Scientist: Which surface does the nanobody cover on this UPF0033 domain-containing protein from Euryarchaeota? Here are the sequences, each numbered sequentially rather than by an antibody scheme.

Target: MELKLKQIEDGVFELDVRGNACPFPQIYTELALKKIGDARLEIITDNPPSARDLPIVLKKRGYQVESEKEGDHWRIKIWK

Starting nanobody: EVQLVESGGGLVRAGGSLRLSCAASLRTFSGGILMRGWFRQDPGKEREFVAAIIIELGSPSYPDSVKGRFTISKDNARNAVYLQMNNLKPEDTAVYYCAVIVVNESTDKLYEYWGQGTQVTVSS

Here is the predicted structure of the unmutated complex.
Amino acid sequence: MELKLKQIEDGVFELDVRGNACPFPQIYTELALKKIGDARLEIITDNPPSARDLPIVLKKRGYQVESEKEGDHWRIKIWK
Amino acid sequence: EVQLVESGGGLVRAGGSLRLSCAASLRTFSGGILMRGWFRQDPGKEREFVAAIIIELGSPSYPDSVKGRFTISKDNARNAVYLQMNNLKPEDTAVYYCAVIVVNESTDKLYEYWGQGTQVTVSS
Repeated sequence: MELKLKQIEDGVFELDVRGNACPFPQIYTELALKKIGDARLEIITDNPPSARDLPIVLKKRGYQVESEKEGDHWRIKIWK
Repeated sequence: EVQLVESGGGLVRAGGSLRLSCAASLRTFSGGILMRGWFRQDPGKEREFVAAIIIELGSPSYPDSVKGRFTISKDNARNAVYLQMNNLKPEDTAVYYCAVIVVNESTDKLYEYWGQGTQVTVSS
């Protein structure tokens, strides 16, 4: 099981957690945040409970969050 | 290696409470702990997420089915994790498993450690 994390722009990373149910999208998100530091992160999930809950959890931790449904998945953008 | 041992399961009437415990029987995990948590499984079904503490800085996480009724907590001094289960319902009947997810920071590989499970039975 590997972290699907890639840099898509300078200072911006993408994390693909599609195919994962709770709590794994949050687990992978936490690991990605530890590795990228203050860079921006875009999370891709196809799990509706995670698409609902990740923005809530991340806002409580002080992140700015924008979430958008893109066809069959959500893209959750976070930054400080 | 690391072994996780669950205890505290049993038979309880609906509306009752149980407290599950999970202790590591060996030394602490090497590498970074990402998650300490509980899952449950009915025979013939897939394992269901119940509660997790995801890294020490994060809040506990619960699915809607147990939110407000179940509380996860930890005791770092005892290398233990607990699950307080209140207002139990027959649908909470399952084998409950303790789990730990660790990352090897050199390889970024995740490792899962599971207990043997403890039976919880909730009668109407």

Colleague: A mostly helical face, with the target's P23, F24, I27, Y28 and L31 offering hydrophobic surface beside charged E30, K34, K35 and R52. All structures and outcomes here are computed predictions, so real binding may differ.

Scientist: True or false: E105N, in the binder's CDR3, changes predicted binding very little.

Colleague: True. The glutamate only grazes the target's K34, and asparagine makes no lasting contact, so there seems little to lose. The starting design remains the current lead.

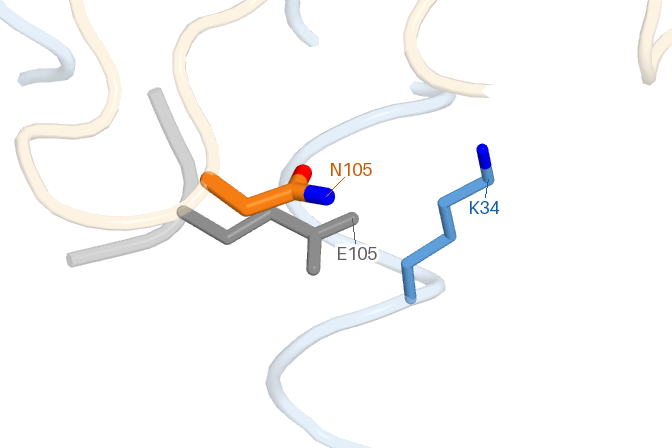
E105N near the target's K34, with the old side chain gray, the new one orange and target residues blue. Here and below, any dashes link polar atoms that lie close in one sampled model; the text counts only contacts that most of the models share.

Scientist: What is the net effect of I101V, also in CDR3?

Colleague: Essentially none is predicted. Isoleucine rests against the target's F24, while valine touches both F24 and I27. Either branched hydrophobic residue appears to suit this patch, and I101 stays.

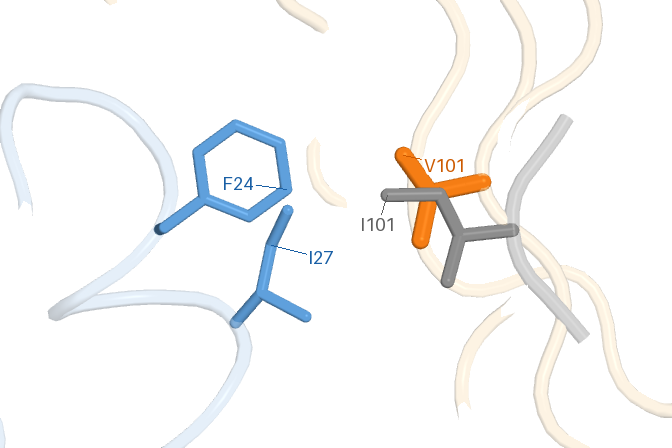
I101V with the target's F24 and I27.

Scientist: Is binding better after E112M in CDR3?

Colleague: Better, yes, in the prediction. Glutamate hardly reaches the target's F24, whereas methionine settles against it, plausibly because a flexible nonpolar chain suits an aromatic ring better than a charge does. In the binder's framework, K67 gains a salt bridge to the target's D53, while F39 loses contact with P23. This becomes the current lead.

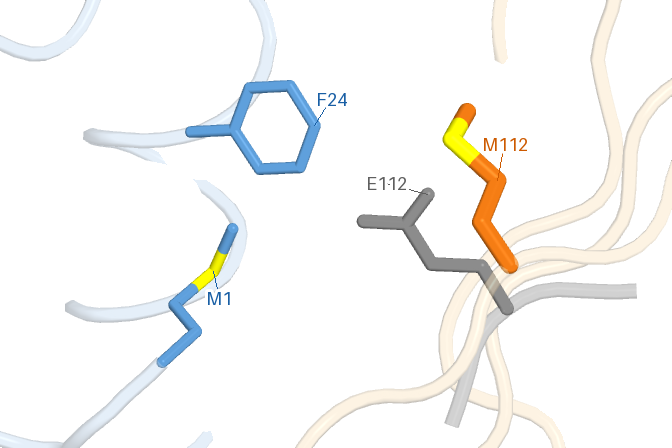
E112M with the target's M1 and F24.

Scientist: True or false: G32E/I54L/G58R, spanning CDR1 and CDR2, hardly alters predicted binding.

Colleague: False; it improves. E32 forms a salt bridge with the target's K34, where glycine had no stable contact. L54 keeps the target's Q26 but lets go of I27 and E30, and R58 approaches the like-charged R61. The binder's I55 and E56 also gain backbone hydrogen bonds to E30. No single substitution can take the credit, and all three carry forward.

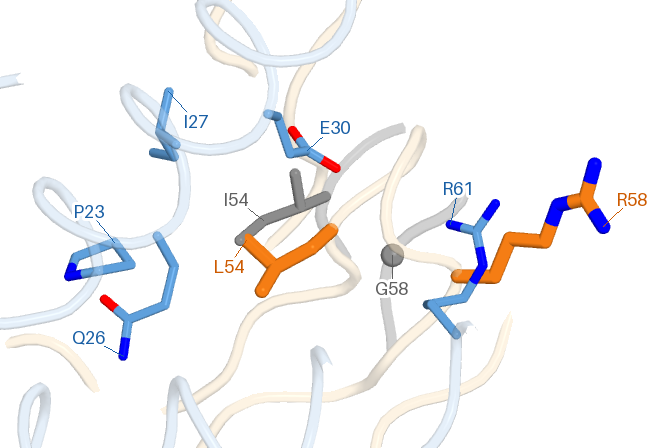
I54L/G58R with the target's P23, Q26, I27, E30 and R61.

Scientist: What does I55N in CDR2 do overall?

Colleague: It brings a large predicted loss. Position 55 keeps its backbone hydrogen bond to the target's E30, but the binder's L57 loses its own. Perhaps isoleucine supports the loop's shape in a way asparagine cannot.

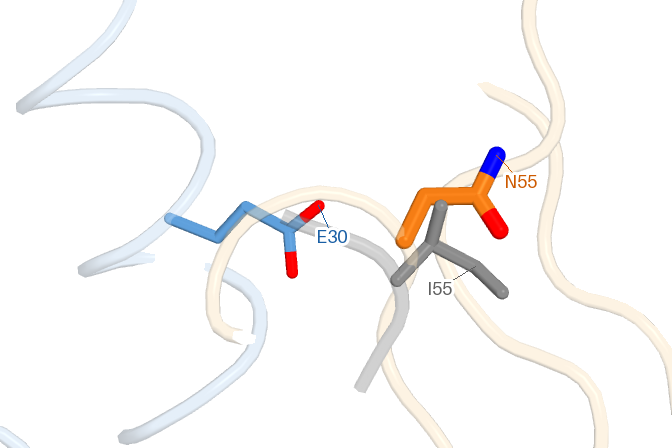
I55N with the target's E30.

Scientist: Does I55S/E56I/E105P, across CDR2 and CDR3, bind better?

Colleague: No, it's predicted to be worse. Positions 55 and 56 retain their backbone bonds, but 56 gives up a salt bridge to the target's K34, and the binder's L57 no longer leans on E30. Position 105 stays out of contact. This variant alone can't tell us which substitution is responsible.

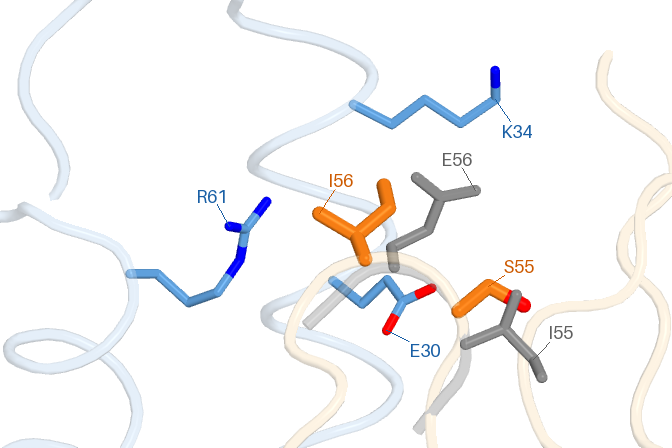
I55S/E56I with the target's E30, K34 and R61.

Scientist: True or false: L34R/L54N/E105D, touching every CDR, leaves predicted binding much the same.

Colleague: False; it deteriorates sharply. The binder's residue 34 moves from the target's I27 to L31 and brings positive charge near K34. N54 adds a hydrogen bond to E30, and D105 just brushes K34. Meanwhile, the binder's I55 loses its bond to E30, and E56 its salt bridge. Repulsion and lost hydrophobic contact may contribute, but the effects are entangled.

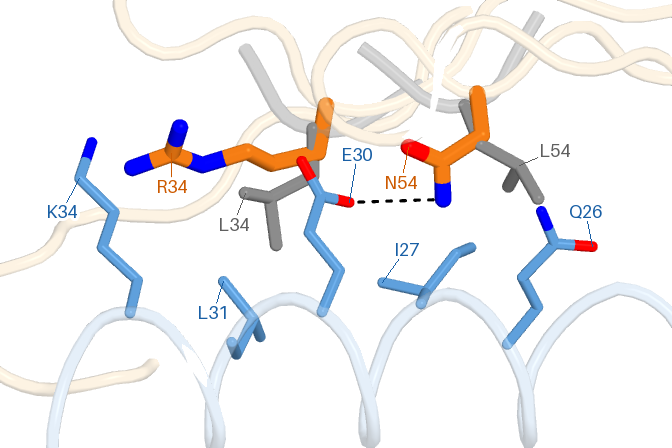
L34R/L54N with the target's Q26, I27, E30, L31 and K34.

Scientist: What is the net effect of E56I alone?

Colleague: A predicted gain. Isoleucine forfeits the salt bridge to the target's K34 and a backbone bond to R61, yet still lies against E30 and K34 and keeps its backbone bond to E30. The binder's L54 also reaches E30. Removing a negative charge beside that glutamate may outweigh the losses. This is now the current lead.

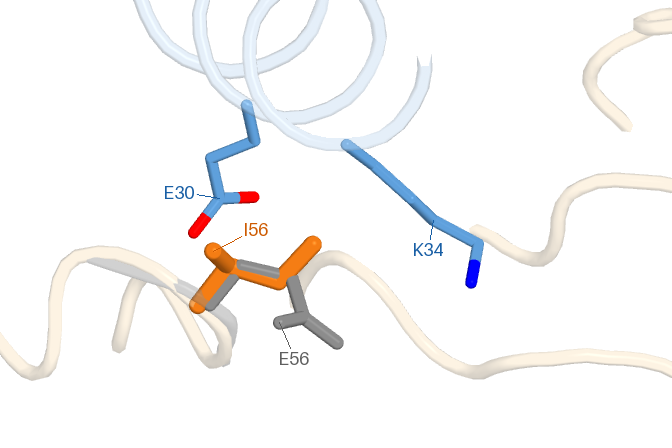
E56I with the target's E30 and K34.

Scientist: Is binding improved by I55S on its own?

Colleague: No, it's expected to be far worse. The backbone bond to the target's E30 survives, but in the binder's CDR1, E32 loses its packing against the target's K34, and L34 against I27. As with asparagine, a polar replacement may leave the loops less well supported.

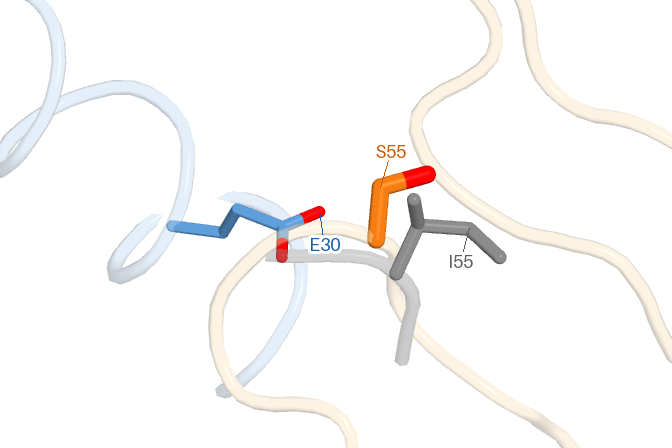
I55S with the target's E30.

Scientist: True or false: I56P makes little predicted difference.

Colleague: False; binding falls steeply. Isoleucine's contacts with the target's E30 and K34 vanish, as does the neighboring I55's bond to E30. Proline has no backbone NH to donate and restricts the chain's geometry, which probably disrupts this stretch.

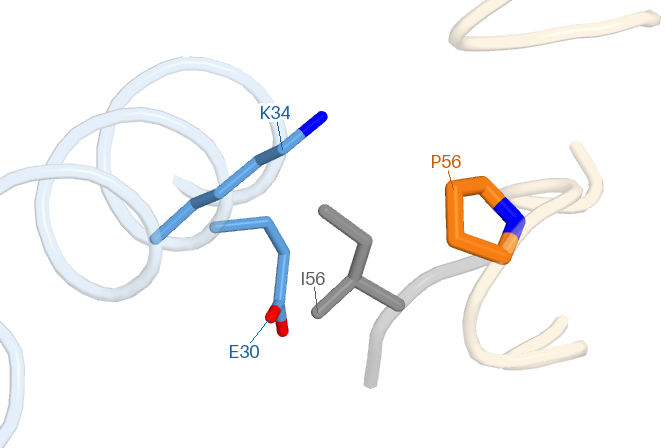
I56P with the target's E30 and K34.

Scientist: Where does Y111T in CDR3 leave binding?

Colleague: About where it was, in the model. Neither residue holds a contact with the target, which may explain the tolerance, although the binder's L54 slips off the target's E30. Y111 stays.

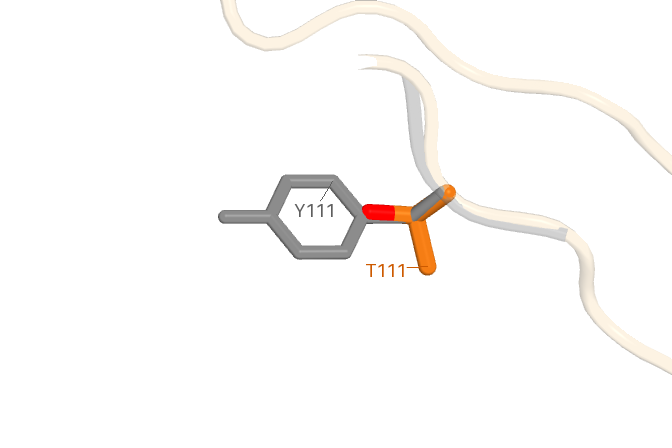
Y111T, with no target residue close enough to be drawn.

Scientist: Is L54H in CDR2 an improvement?

Colleague: No, predicted binding is about unchanged. Histidine keeps leucine's contacts with the target's Q26 and E30 and adds P23. The binder's S59 gains a hydrogen bond to Q26, while I55 loses its bond to E30. These shifts may cancel, and we keep leucine.

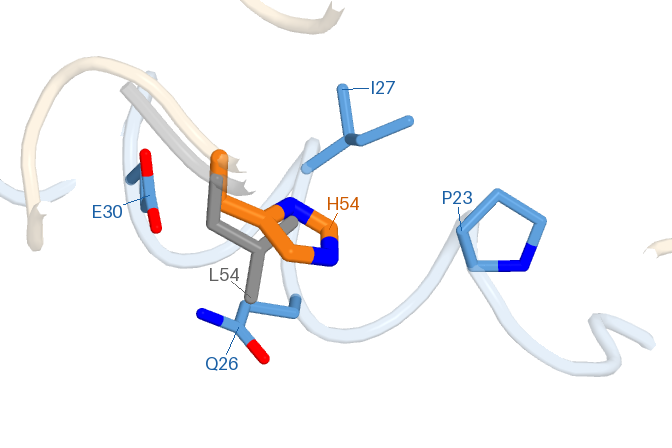
L54H with the target's P23, Q26, I27 and E30.

Scientist: True or false: L54Y/I55S/D108G, in CDR2 and CDR3, has little predicted effect.

Colleague: False; binding weakens. Tyrosine extends its reach to the target's P23 and I27, and serine keeps the backbone bond to E30, but G108 surrenders aspartate's salt bridge to K35. Since I55S is damaging alone, it is a likely contributor, and the other substitutions can't be judged separately.

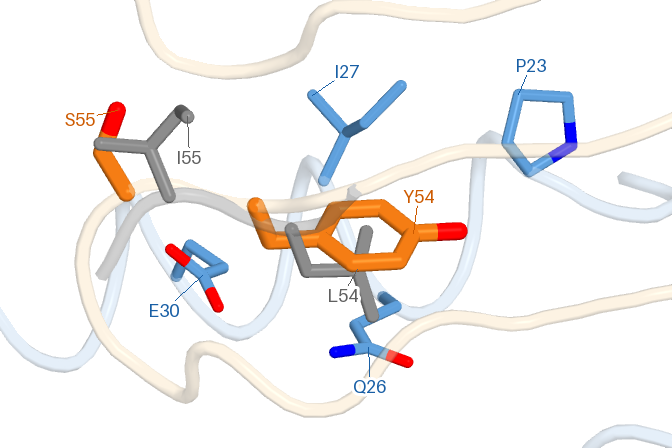
L54Y/I55S with the target's P23, Q26, I27 and E30.

Scientist: What is the net result of L110S in CDR3?

Colleague: A loss in modelled binding. Leucine nestles against the target's I27 and Y28, whereas serine only skims M1. It is probably too small and polar to cover that hydrophobic patch.

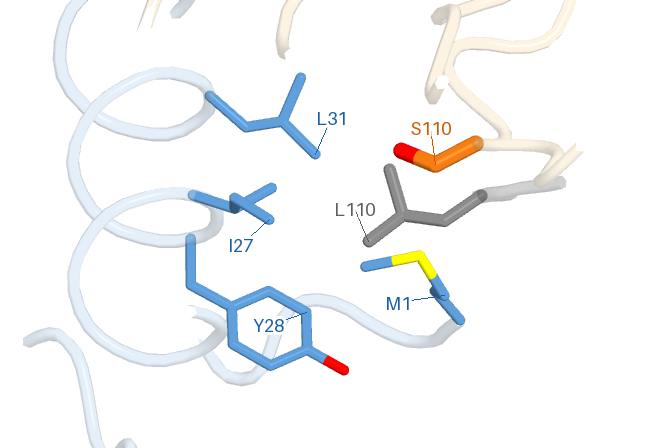
L110S with the target's M1, I27, Y28 and L31.

Scientist: Is binding better with L57I in CDR2, or not?

Colleague: It's predicted to be much worse. Isoleucine preserves leucine's contacts with the target's E30 and V57 and even adds a backbone bond to R61, though the binder's L54 leaves E30. The contacts don't explain so large a drop. Branching closer to the backbone might fit poorly here.

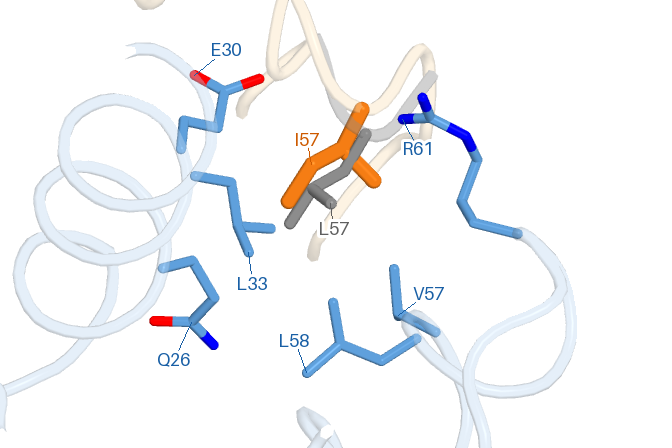
L57I with the target's Q26, E30, L33, V57, L58 and R61.

Scientist: True or false: L34H in CDR1 scarcely changes predicted binding.

Colleague: False; it declines greatly. Histidine abandons leucine's contact with the target's I27, lying against E30 and L31 and hydrogen bonding to E30. The arginine variant also loses I27, suggesting that this position needs a nonpolar side chain.

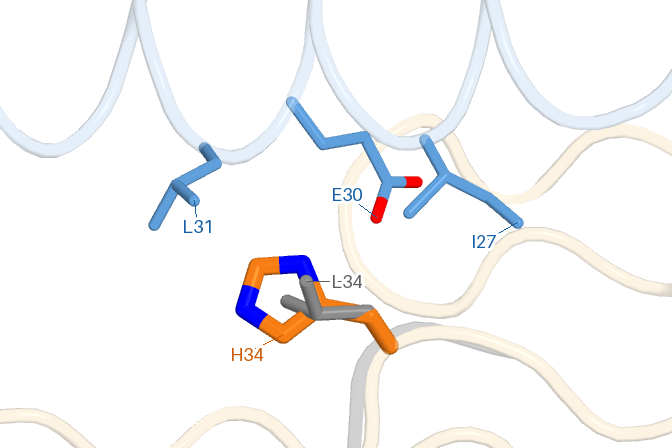
L34H with the target's I27, E30 and L31.

Scientist: Which design is best overall?

Colleague: The one carrying G32E/I54L/E56I/G58R/E112M. It has a confidently modelled interface and is predicted to bind far better than the start.

Its sequence is: EVQLVESGGGLVRAGGSLRLSCAASLRTFSGEILMRGWFRQDPGKEREFVAAILIILRSPSYPDSVKGRFTISKDNARNAVYLQMNNLKPEDTAVYYCAVIVVNESTDKLYMYWGQGTQVTVSS

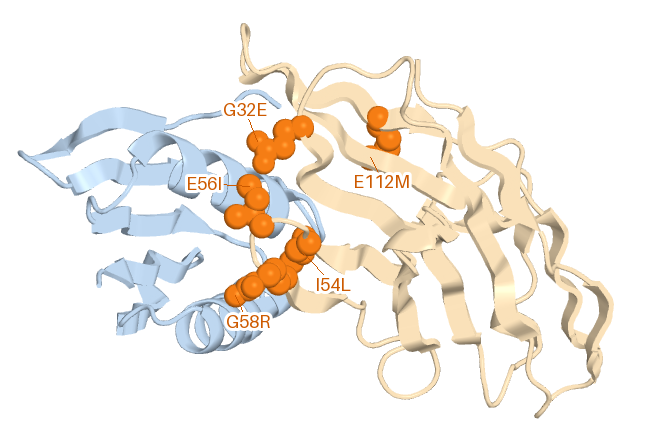
The final complex, with the target pale blue, the binder pale orange and side chains that differ from the start as orange spheres.

Scientist: So what does this target want from a binder?

Colleague: The predictions favor nonpolar cover for its hydrophobic face: the binder's L34 and L110 against the target's I27 and Y28, and M112 with isoleucine or valine at 101 against F24. The binder's M35, V103, F39 and F49 add to that cover, though none is varied here.

In CDR2, they favor isoleucine at 55 and 56 and leucine at 57, with the backbone hydrogen bonding to the target's E30. Position 54 accepts leucine or histidine. The binder's E32, D108, D64 and K67 pair with the target's K34, K35, R52 and D53, respectively, though the value of each salt bridge isn't isolated.

The predictions argue against polar replacements at the binder's 34, 55 and 110, glutamate at 56 or 112, proline at 56, and even the conservative swap to isoleucine at 57.